The binder covered an exposed strand near the N terminus of its target, a lipoate--protein ligase sequence from a Thermoprotei archaeon, and reached the neighbouring C-terminal helix. This surface mixed hydrophobic and charged side chains with backbone groups available for hydrogen bonding. The binder was a nanobody that made contact mainly through its CDR3 loop.

Target sequence: MVERMEIVKRIPGGKTLKVEVELEKGIIKKVVFSGDFFAYPPEVFEELEESLRYTRIEEIEEKIRKYHGKIALLGLSLEDIISTLKELLELS

Starting nanobody: QVQLQESGGGLVQPGGSLRLSCAASGLPDSNYVIGWFRQAPGKEREFVAMINLNIGSIDYADSVKGRFTISRDNGKNTVYLQMDSLKPEDTAVYYCAAFRHPYVLIRNPERYDSWGQGTQVTVSS

Co-folded model of the target and the binder:
Amino acid sequence: MVERMEIVKRIPGGKTLKVEVELEKGIIKKVVFSGDFFAYPPEVFEELEESLRYTRIEEIEEKIRKYHGKIALLGLSLEDIISTLKELLELS
Amino acid sequence: QVQLQESGGGLVQPGGSLRLSCAASGLPDSNYVIGWFRQAPGKEREFVAMINLNIGSIDYADSVKGRFTISRDNGKNTVYLQMDSLKPEDTAVYYCAAFRHPYVLIRNPERYDSWGQGTQVTVSS
Repeated sequence: MVERMEIVKRIPGGKTLKVEVELEKGIIKKVVFSGDFFAYPPEVFEELEESLRYTRIEEIEEKIRKYHGKIALLGLSLEDIISTLKELLELS
Repeated sequence: QVQLQESGGGLVQPGGSLRLSCAASGLPDSNYVIGWFRQAPGKEREFVAMINLNIGSIDYADSVKGRFTISRDNGKNTVYLQMDSLKPEDTAVYYCAAFRHPYVLIRNPERYDSWGQGTQVTVSS
């Protein structure tokens, strides 16, 4: 019932992004973003991940974009996170 | 056209070992996930292990971690499943399967559009 999926992608500019998702009936149960990029502050990045729990897949982009300007990212962008997550979820 | 051929199944005692092979042909590039699934009588097909041939990532079902190892032949499209410390619960028809994607690992068998014929593994004392 719960579907587990992951994607590992080399972002233009040389950093790696891994996205792991647990999905059930079009609802995200858990998402983890990891890789060799930098995200600051770490507690706000964790808040972003937590905010996506129990989110319908159609609503993820809107929720992630609320963090624009609240997280400093080095090696990738919030848009890279959004596009990579959407690419994975289109395969569900 | 992608074609998959399993080999290496057989009868073995508990605690024994087998090595399954999945020979893949017709792959136009390395952007493929090759997975092993198994099906016991009266049960649904279940995920065992998989490898993404492009990025080299590997995943295992919890029930086989530490006992099974997936690998590939360098320069060839053959994927292996080394099965050690076999248990009666491992008795099933084992299938290899494939789908094209350069960056993912997905356990759901419905995503896989190419399947081999299956090879029987029987673990019995």

Residues are numbered sequentially along each chain, without an antibody numbering scheme. All structures and outcomes here were predicted computationally, and none was tested by experiment. Each variant was made from the best design so far, called the reference, and compared with it.

The first variant combined L105M and R111H in CDR3. Binder L105 lay against target E6 and shared a backbone hydrogen bond with it, while R111 grazed target L91. With these replacements, the modelled binder appeared to bind far less tightly. No reliable pose emerged, so neither could be singled out.

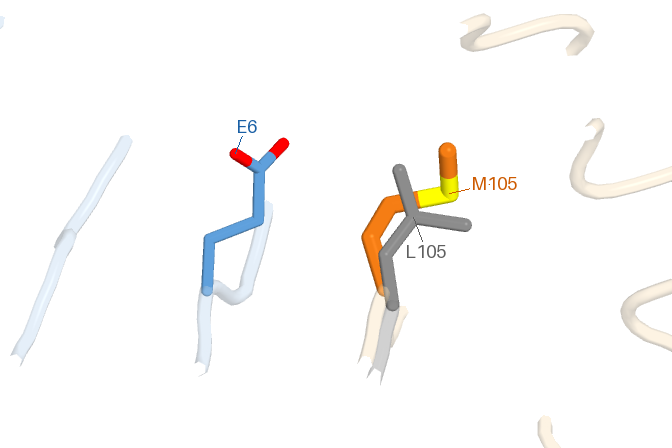
L105M beside target E6, with the old side chain gray, the new one orange and target residues blue. Each close-up shows one of several predicted models, with close polar atoms joined by dashes; the text counts only contacts that most of the models share.

H101K and L105W changed the CDR3 residues resting on target L91 and E6, respectively. Introduced into the reference, they produced a large loss in predicted binding. The complex could not be placed with confidence; a charge beside leucine or a bulky ring on the strand may have fitted poorly.

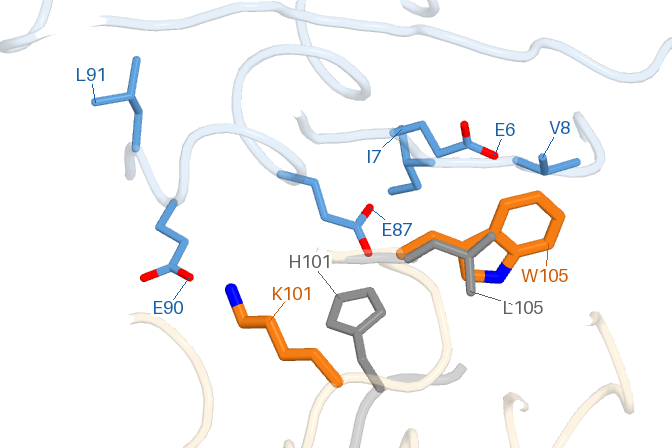
L105W and H101K near target E6, E87 and L91.

Y103R came with L105V. Binder Y103 lay across target I7 and K9 and bonded to the backbone of V8, two residues along from the L105 contact with E6. The computed verdict was that this was probably a worse binder. Both backbone bonds survived, and R103 added a salt bridge to target E87, so the contacts did not explain the decline.

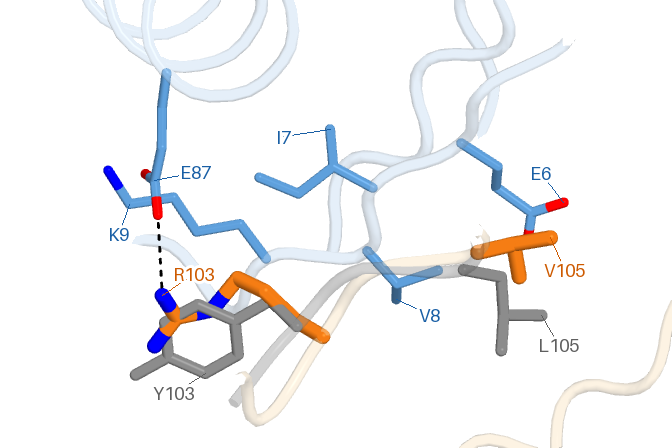
Y103R and L105V along target E6 to K9, with E87.

S57R in CDR2 accompanied I106K and R107N in CDR3. Binder S57 had no steady contact, I106 touched target M5 and L91, and R107 sat near the like-charged target R4. Applied to this binder, the set was predicted to be highly detrimental. No dependable pose resulted, though lysine may have been awkward between hydrophobic neighbours in this version of the loop.

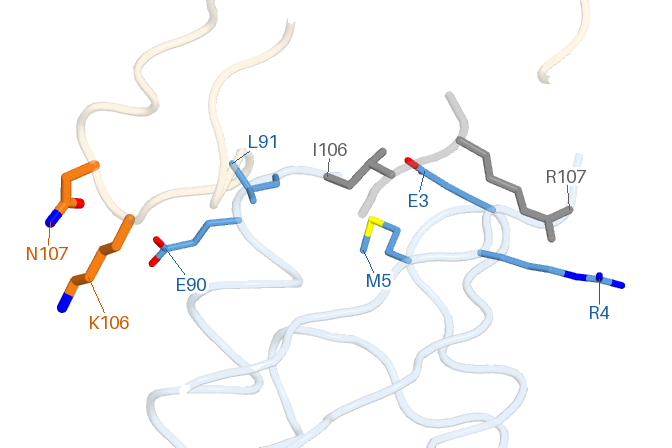
I106K and R107N laid onto the earlier design's pose, near target R4, M5 and L91.

I55V shortened a CDR2 side chain touching target V8, and V104I lengthened a CDR3 side chain touching target I7 and L91. Versus the reference, the pair bound far worse in the prediction. V55 scarcely reached V8, and although I104 added target L88, binder I106 lost L91. Small shifts in hydrophobic fit may have mattered.

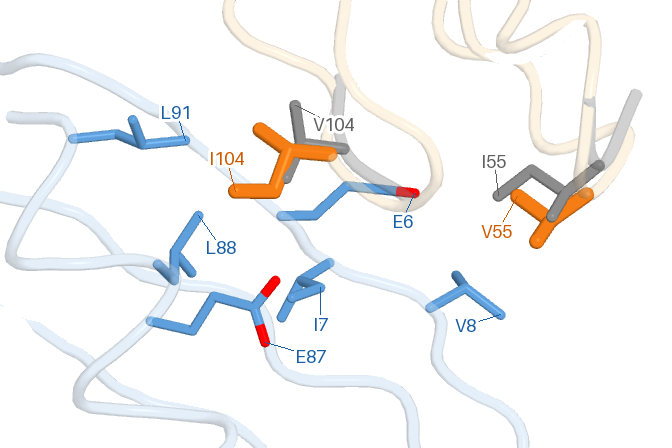
V104I and I55V near target I7, V8, L88 and L91.

L105T, I106L and N108R altered CDR3 where it met target E6, touched M5 and L91, and brushed E3, respectively. With all three, the binder was expected to hold the target much less tightly. No trustworthy pose was found, leaving the cause unresolved.

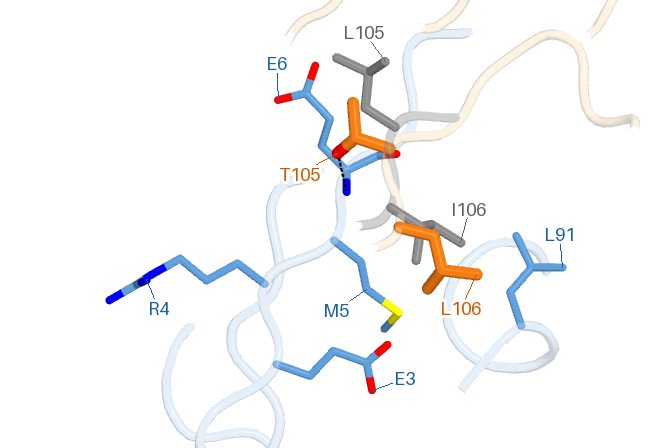
L105T and I106L near target M5, E6 and L91.

Y103K and L105I changed the two binder residues bonded to the target strand, and R111H changed the one grazing target L91. Together they produced a large loss in computed binding, with no settled pose. Lysine may have been a poor substitute for a ring beside the positive target K9.

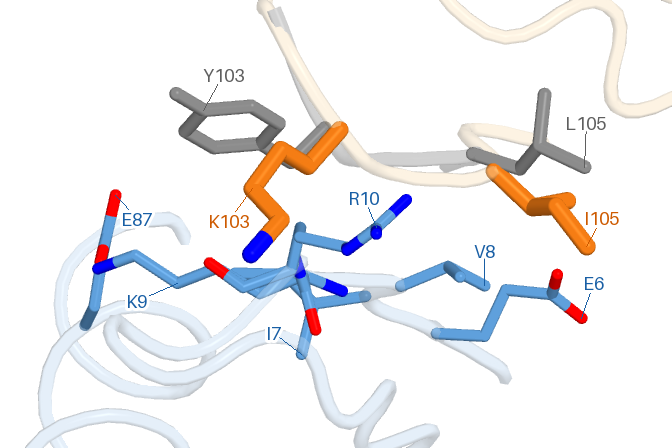
Y103K and L105I laid onto the earlier design's pose, along target E6 to R10.

V33T in CDR1 was combined with S57R and R107N. Binder V33 and S57 lacked steady contacts, and R107 faced the positive target R4. The prediction marked this as probably a better binder, and it became the reference with all three replacements. N107 packed against R4 and hydrogen-bonded to its backbone, while binder D59 formed a salt bridge with it. R57 paired with target E6 and touched V8, despite the nearby positive K18; T33 made no steady contact. Relieving repulsion and extending the backbone pairing plausibly helped. The earlier variant with S57R and R107N had also carried I106K and lacked V33T, so either difference could have mattered.

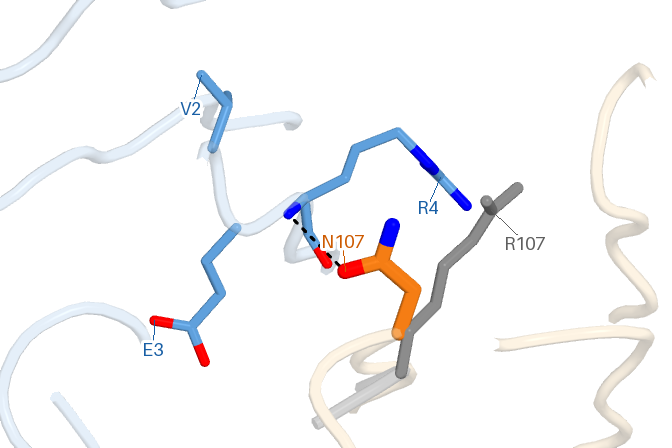
R107N beside target V2, E3 and R4.

I106S and N108G both shrank CDR3 side chains. Binder I106 now touched target E3, M5 and L91, while N108 touched M1 and hydrogen-bonded to E3. The pair was predicted to be beneficial for binding, and both were carried forward. S106 took over hydrogen bonding to E3 and still touched M5, whereas G108 barely reached E3. Binder H101 gained target E87 and R111 gained M5, but the D59 salt bridge and contacts with target L91 disappeared. Smaller residues may have let the loop settle differently.

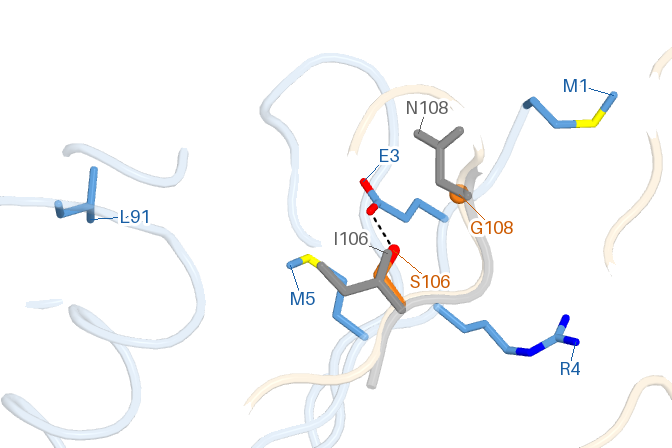
I106S and N108G near target M1, E3, M5 and L91.

Y103G removed the ring lying on target I7 and K9, and R111Y replaced an arginine that now formed salt bridges with target E3 and E90 and touched M5. Against the reference, modelled binding was far worse. The pose became uncertain, perhaps because packing and charge pairing were surrendered together.

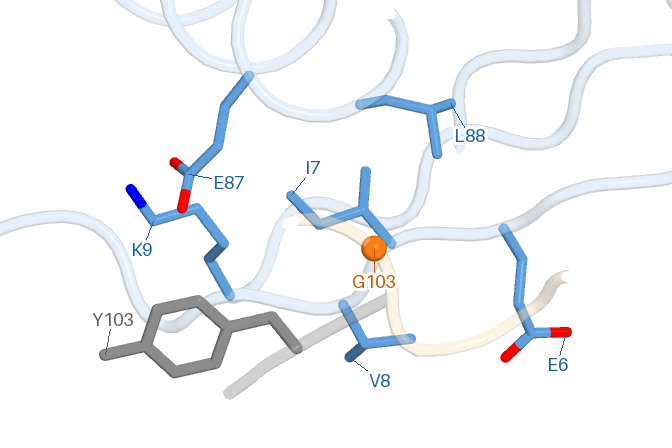
Y103G laid onto the earlier design's pose, near target I7, V8 and K9.

Y103R was then paired with R111Y, again altering the ring on target I7 and K9 and the partner of target E3 and E90. The binder appeared, by computation, to bind far less tightly and had no reliable pose. A long side chain at 103 did not rescue the combination, although either replacement could have been responsible.

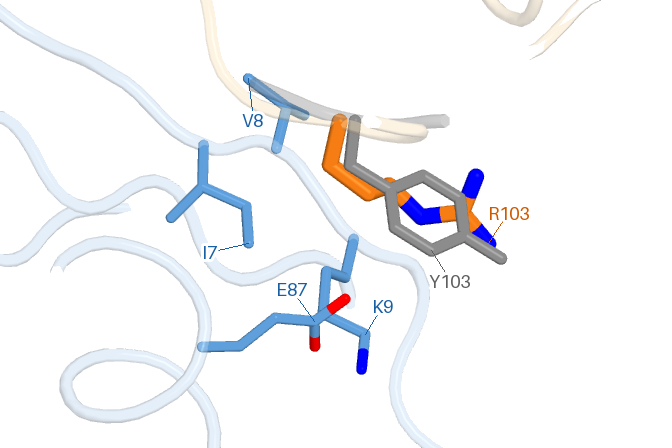
Y103R laid onto the earlier design's pose, near target I7, K9 and E87.

I55F enlarged a CDR2 residue now barely reaching target V8, while R111K changed the partner of target E3 and E90 but kept its charge. Introduced into the reference, they produced a large predicted loss. F55 packed on V8, but K111 lay against target L91 and S92 without either salt bridge, and binder S106 lost M5. Arginine's reach and broad hydrogen-bonding group may have mattered beyond charge alone.

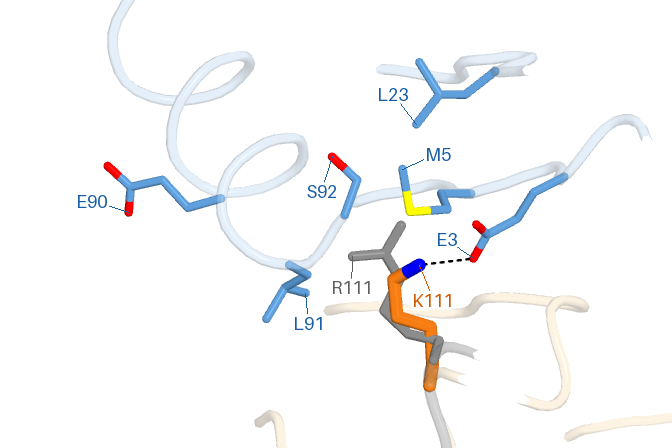
R111K near target E3, E90, L91 and S92.

R57F and S106T replaced the binder's salt-bridge partner for target E6 and the serine contacting target E3 and M5. The computed assessment was that this was probably a much worse binder. T106 kept serine's contacts and added a hydrogen bond to the backbone of target R4, whereas F57 touched only V8. The missing salt bridge was the likelier cause.

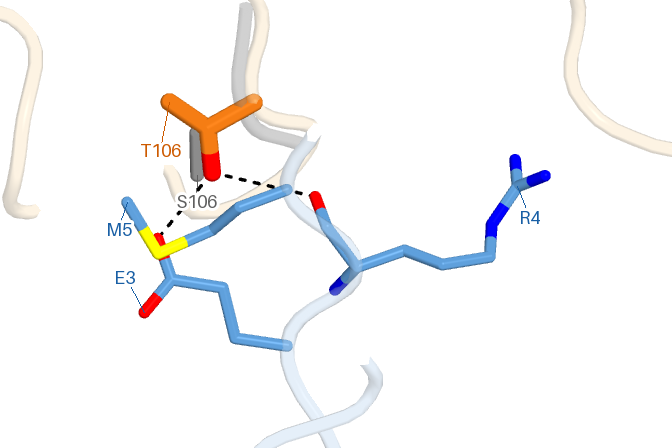
S106T beside target E3, R4 and M5.

Y103F, L105I and S106T were conservative changes to residues lying on target I7 and K9, on E6, and on E3 and M5, respectively. They were predicted to be roughly neutral for binding, and the reference was retained. F103 and I105 preserved their packing and backbone bonds, and T106 again bonded to target R4. The tyrosine hydroxyl thus seemed dispensable, and the tolerance of T106 strengthened the suspicion of R57F.

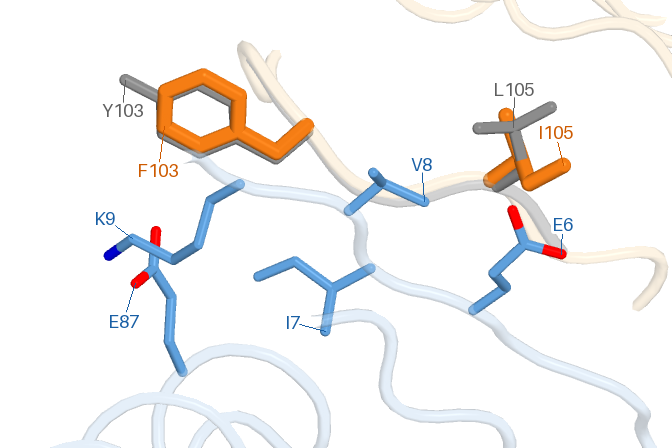
Y103F and L105I along target E6 to K9, with E87.

R57S, H101N and V104T changed binder residues contacting target E6, E87, and the hydrophobic pair I7 and L88, respectively. Compared with the reference, this variant was computed to bind far worse. No confident placement emerged. Losing a salt bridge while putting a hydroxyl against hydrocarbon side chains offered a plausible explanation.

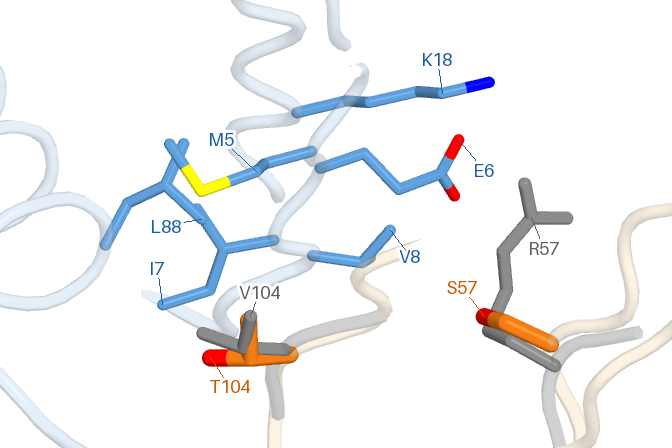
V104T and R57S near target E6, I7, K18 and L88.

I34M changed a CDR1 residue without steady target contact, and S106K replaced the serine touching target E3 and M5. With these, the binder appeared to bind more tightly in the prediction, and both entered the reference. K106 lay along target M5 and L88, hydrogen-bonded to the L88 backbone and formed a salt bridge with E90. Binder D59 regained target R4, which also made a backbone hydrogen bond with framework Y60. Lysine seemed to suit a hydrophobic path ending in an acid, though M34, still without contact, may have helped indirectly. Lysine here had earlier accompanied a large predicted loss, so its value probably depended on context, perhaps on G108.

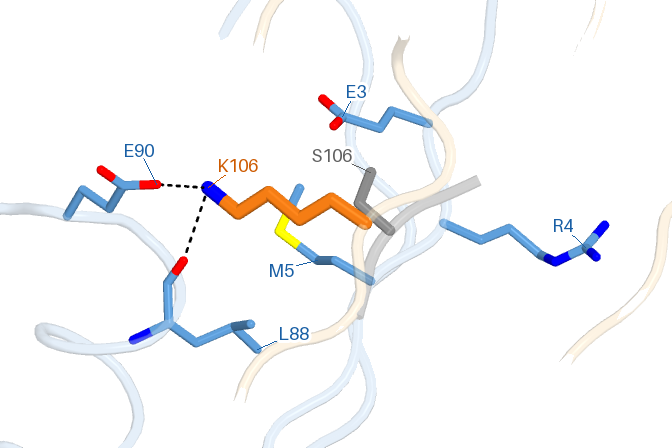
S106K near target E3, M5, L88 and E90.

R57F, K106R and G108L replaced the binder's partners for target E6 and E90 and the glycine skimming target E3. They produced a large loss in expected binding, and no pose was dependable. Phenylalanine again could not supply the salt bridge at 57, and leucine may have restricted the loop.

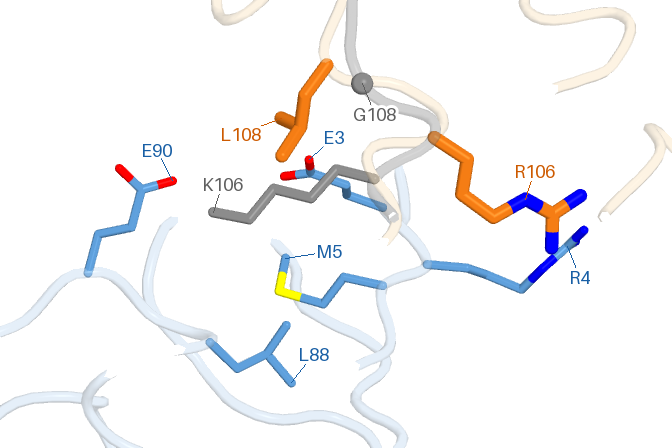
K106R and G108L laid onto the earlier design's pose, near target E3, M5, L88 and E90.

R57K, D59W and K106N altered binder residues forming salt bridges with target E6, R4 and E90, respectively. The model's verdict was that this was probably a far worse binder. Its position was unresolved, but removing two of those charges at once was a likely burden.

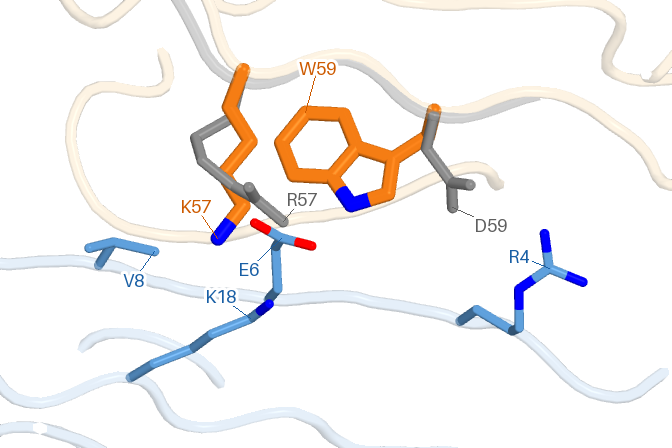
R57K and D59W laid onto the earlier design's pose, near target R4, E6, V8 and K18.

V104G removed the side chain against target I7 and L88, and N107Y enlarged the residue bonded to the backbone of target R4. Applied to this binder, they were predicted to be strongly detrimental. No reliable complex emerged; a hydrophobic gap, crowding at R4, or both may have been responsible.

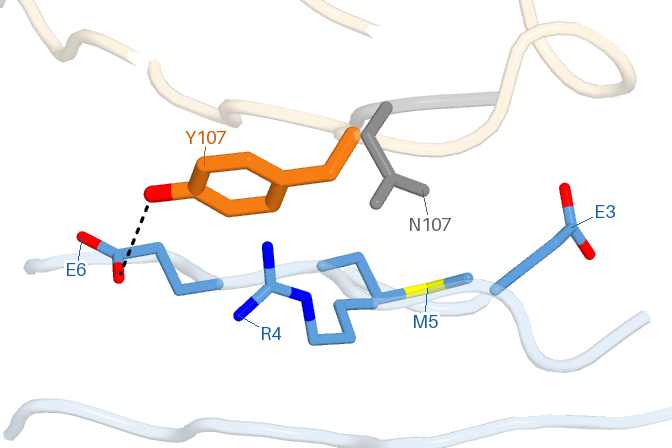
N107Y beside target E3 to E6.

The best design overall was therefore the reference established by I34M and S106K. Relative to the start it carried V33T, I34M, S57R, I106K, R107N and N108G, and it was predicted to bind far better, with a confidently modelled interface.

Best design: QVQLQESGGGLVQPGGSLRLSCAASGLPDSNYTMGWFRQAPGKEREFVAMINLNIGRIDYADSVKGRFTISRDNGKNTVYLQMDSLKPEDTAVYYCAAFRHPYVLKNGPERYDSWGQGTQVTVSS

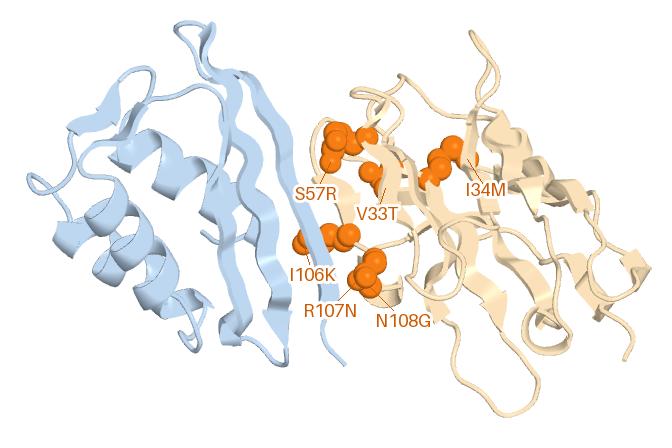
The whole final complex, with the target pale blue, the binder pale orange and side chains that differ from the start as orange spheres.

The predictions favored a CDR3 paired along the target strand, with binder positions 103, 105 and 107 bonded to the backbones of target V8, E6 and R4. They favored an aromatic ring at 103, valine at 104 against target I7 and L88, leucine or isoleucine at 105, and asparagine at 107, with H101 resting on target E87 and glycine at 108. Around this core they favored complementary charges: binder R57 for target E6, D59 for target R4, and R111 with, in a suitable loop, K106 for target E90.

The predictions argued against a positive residue facing target R4, a charged or absent side chain at binder 103, a polar or absent one at 104, and replacing the arginines at 57 and 111. Because replacements always came in combination, these preferences remained inferences about individual positions.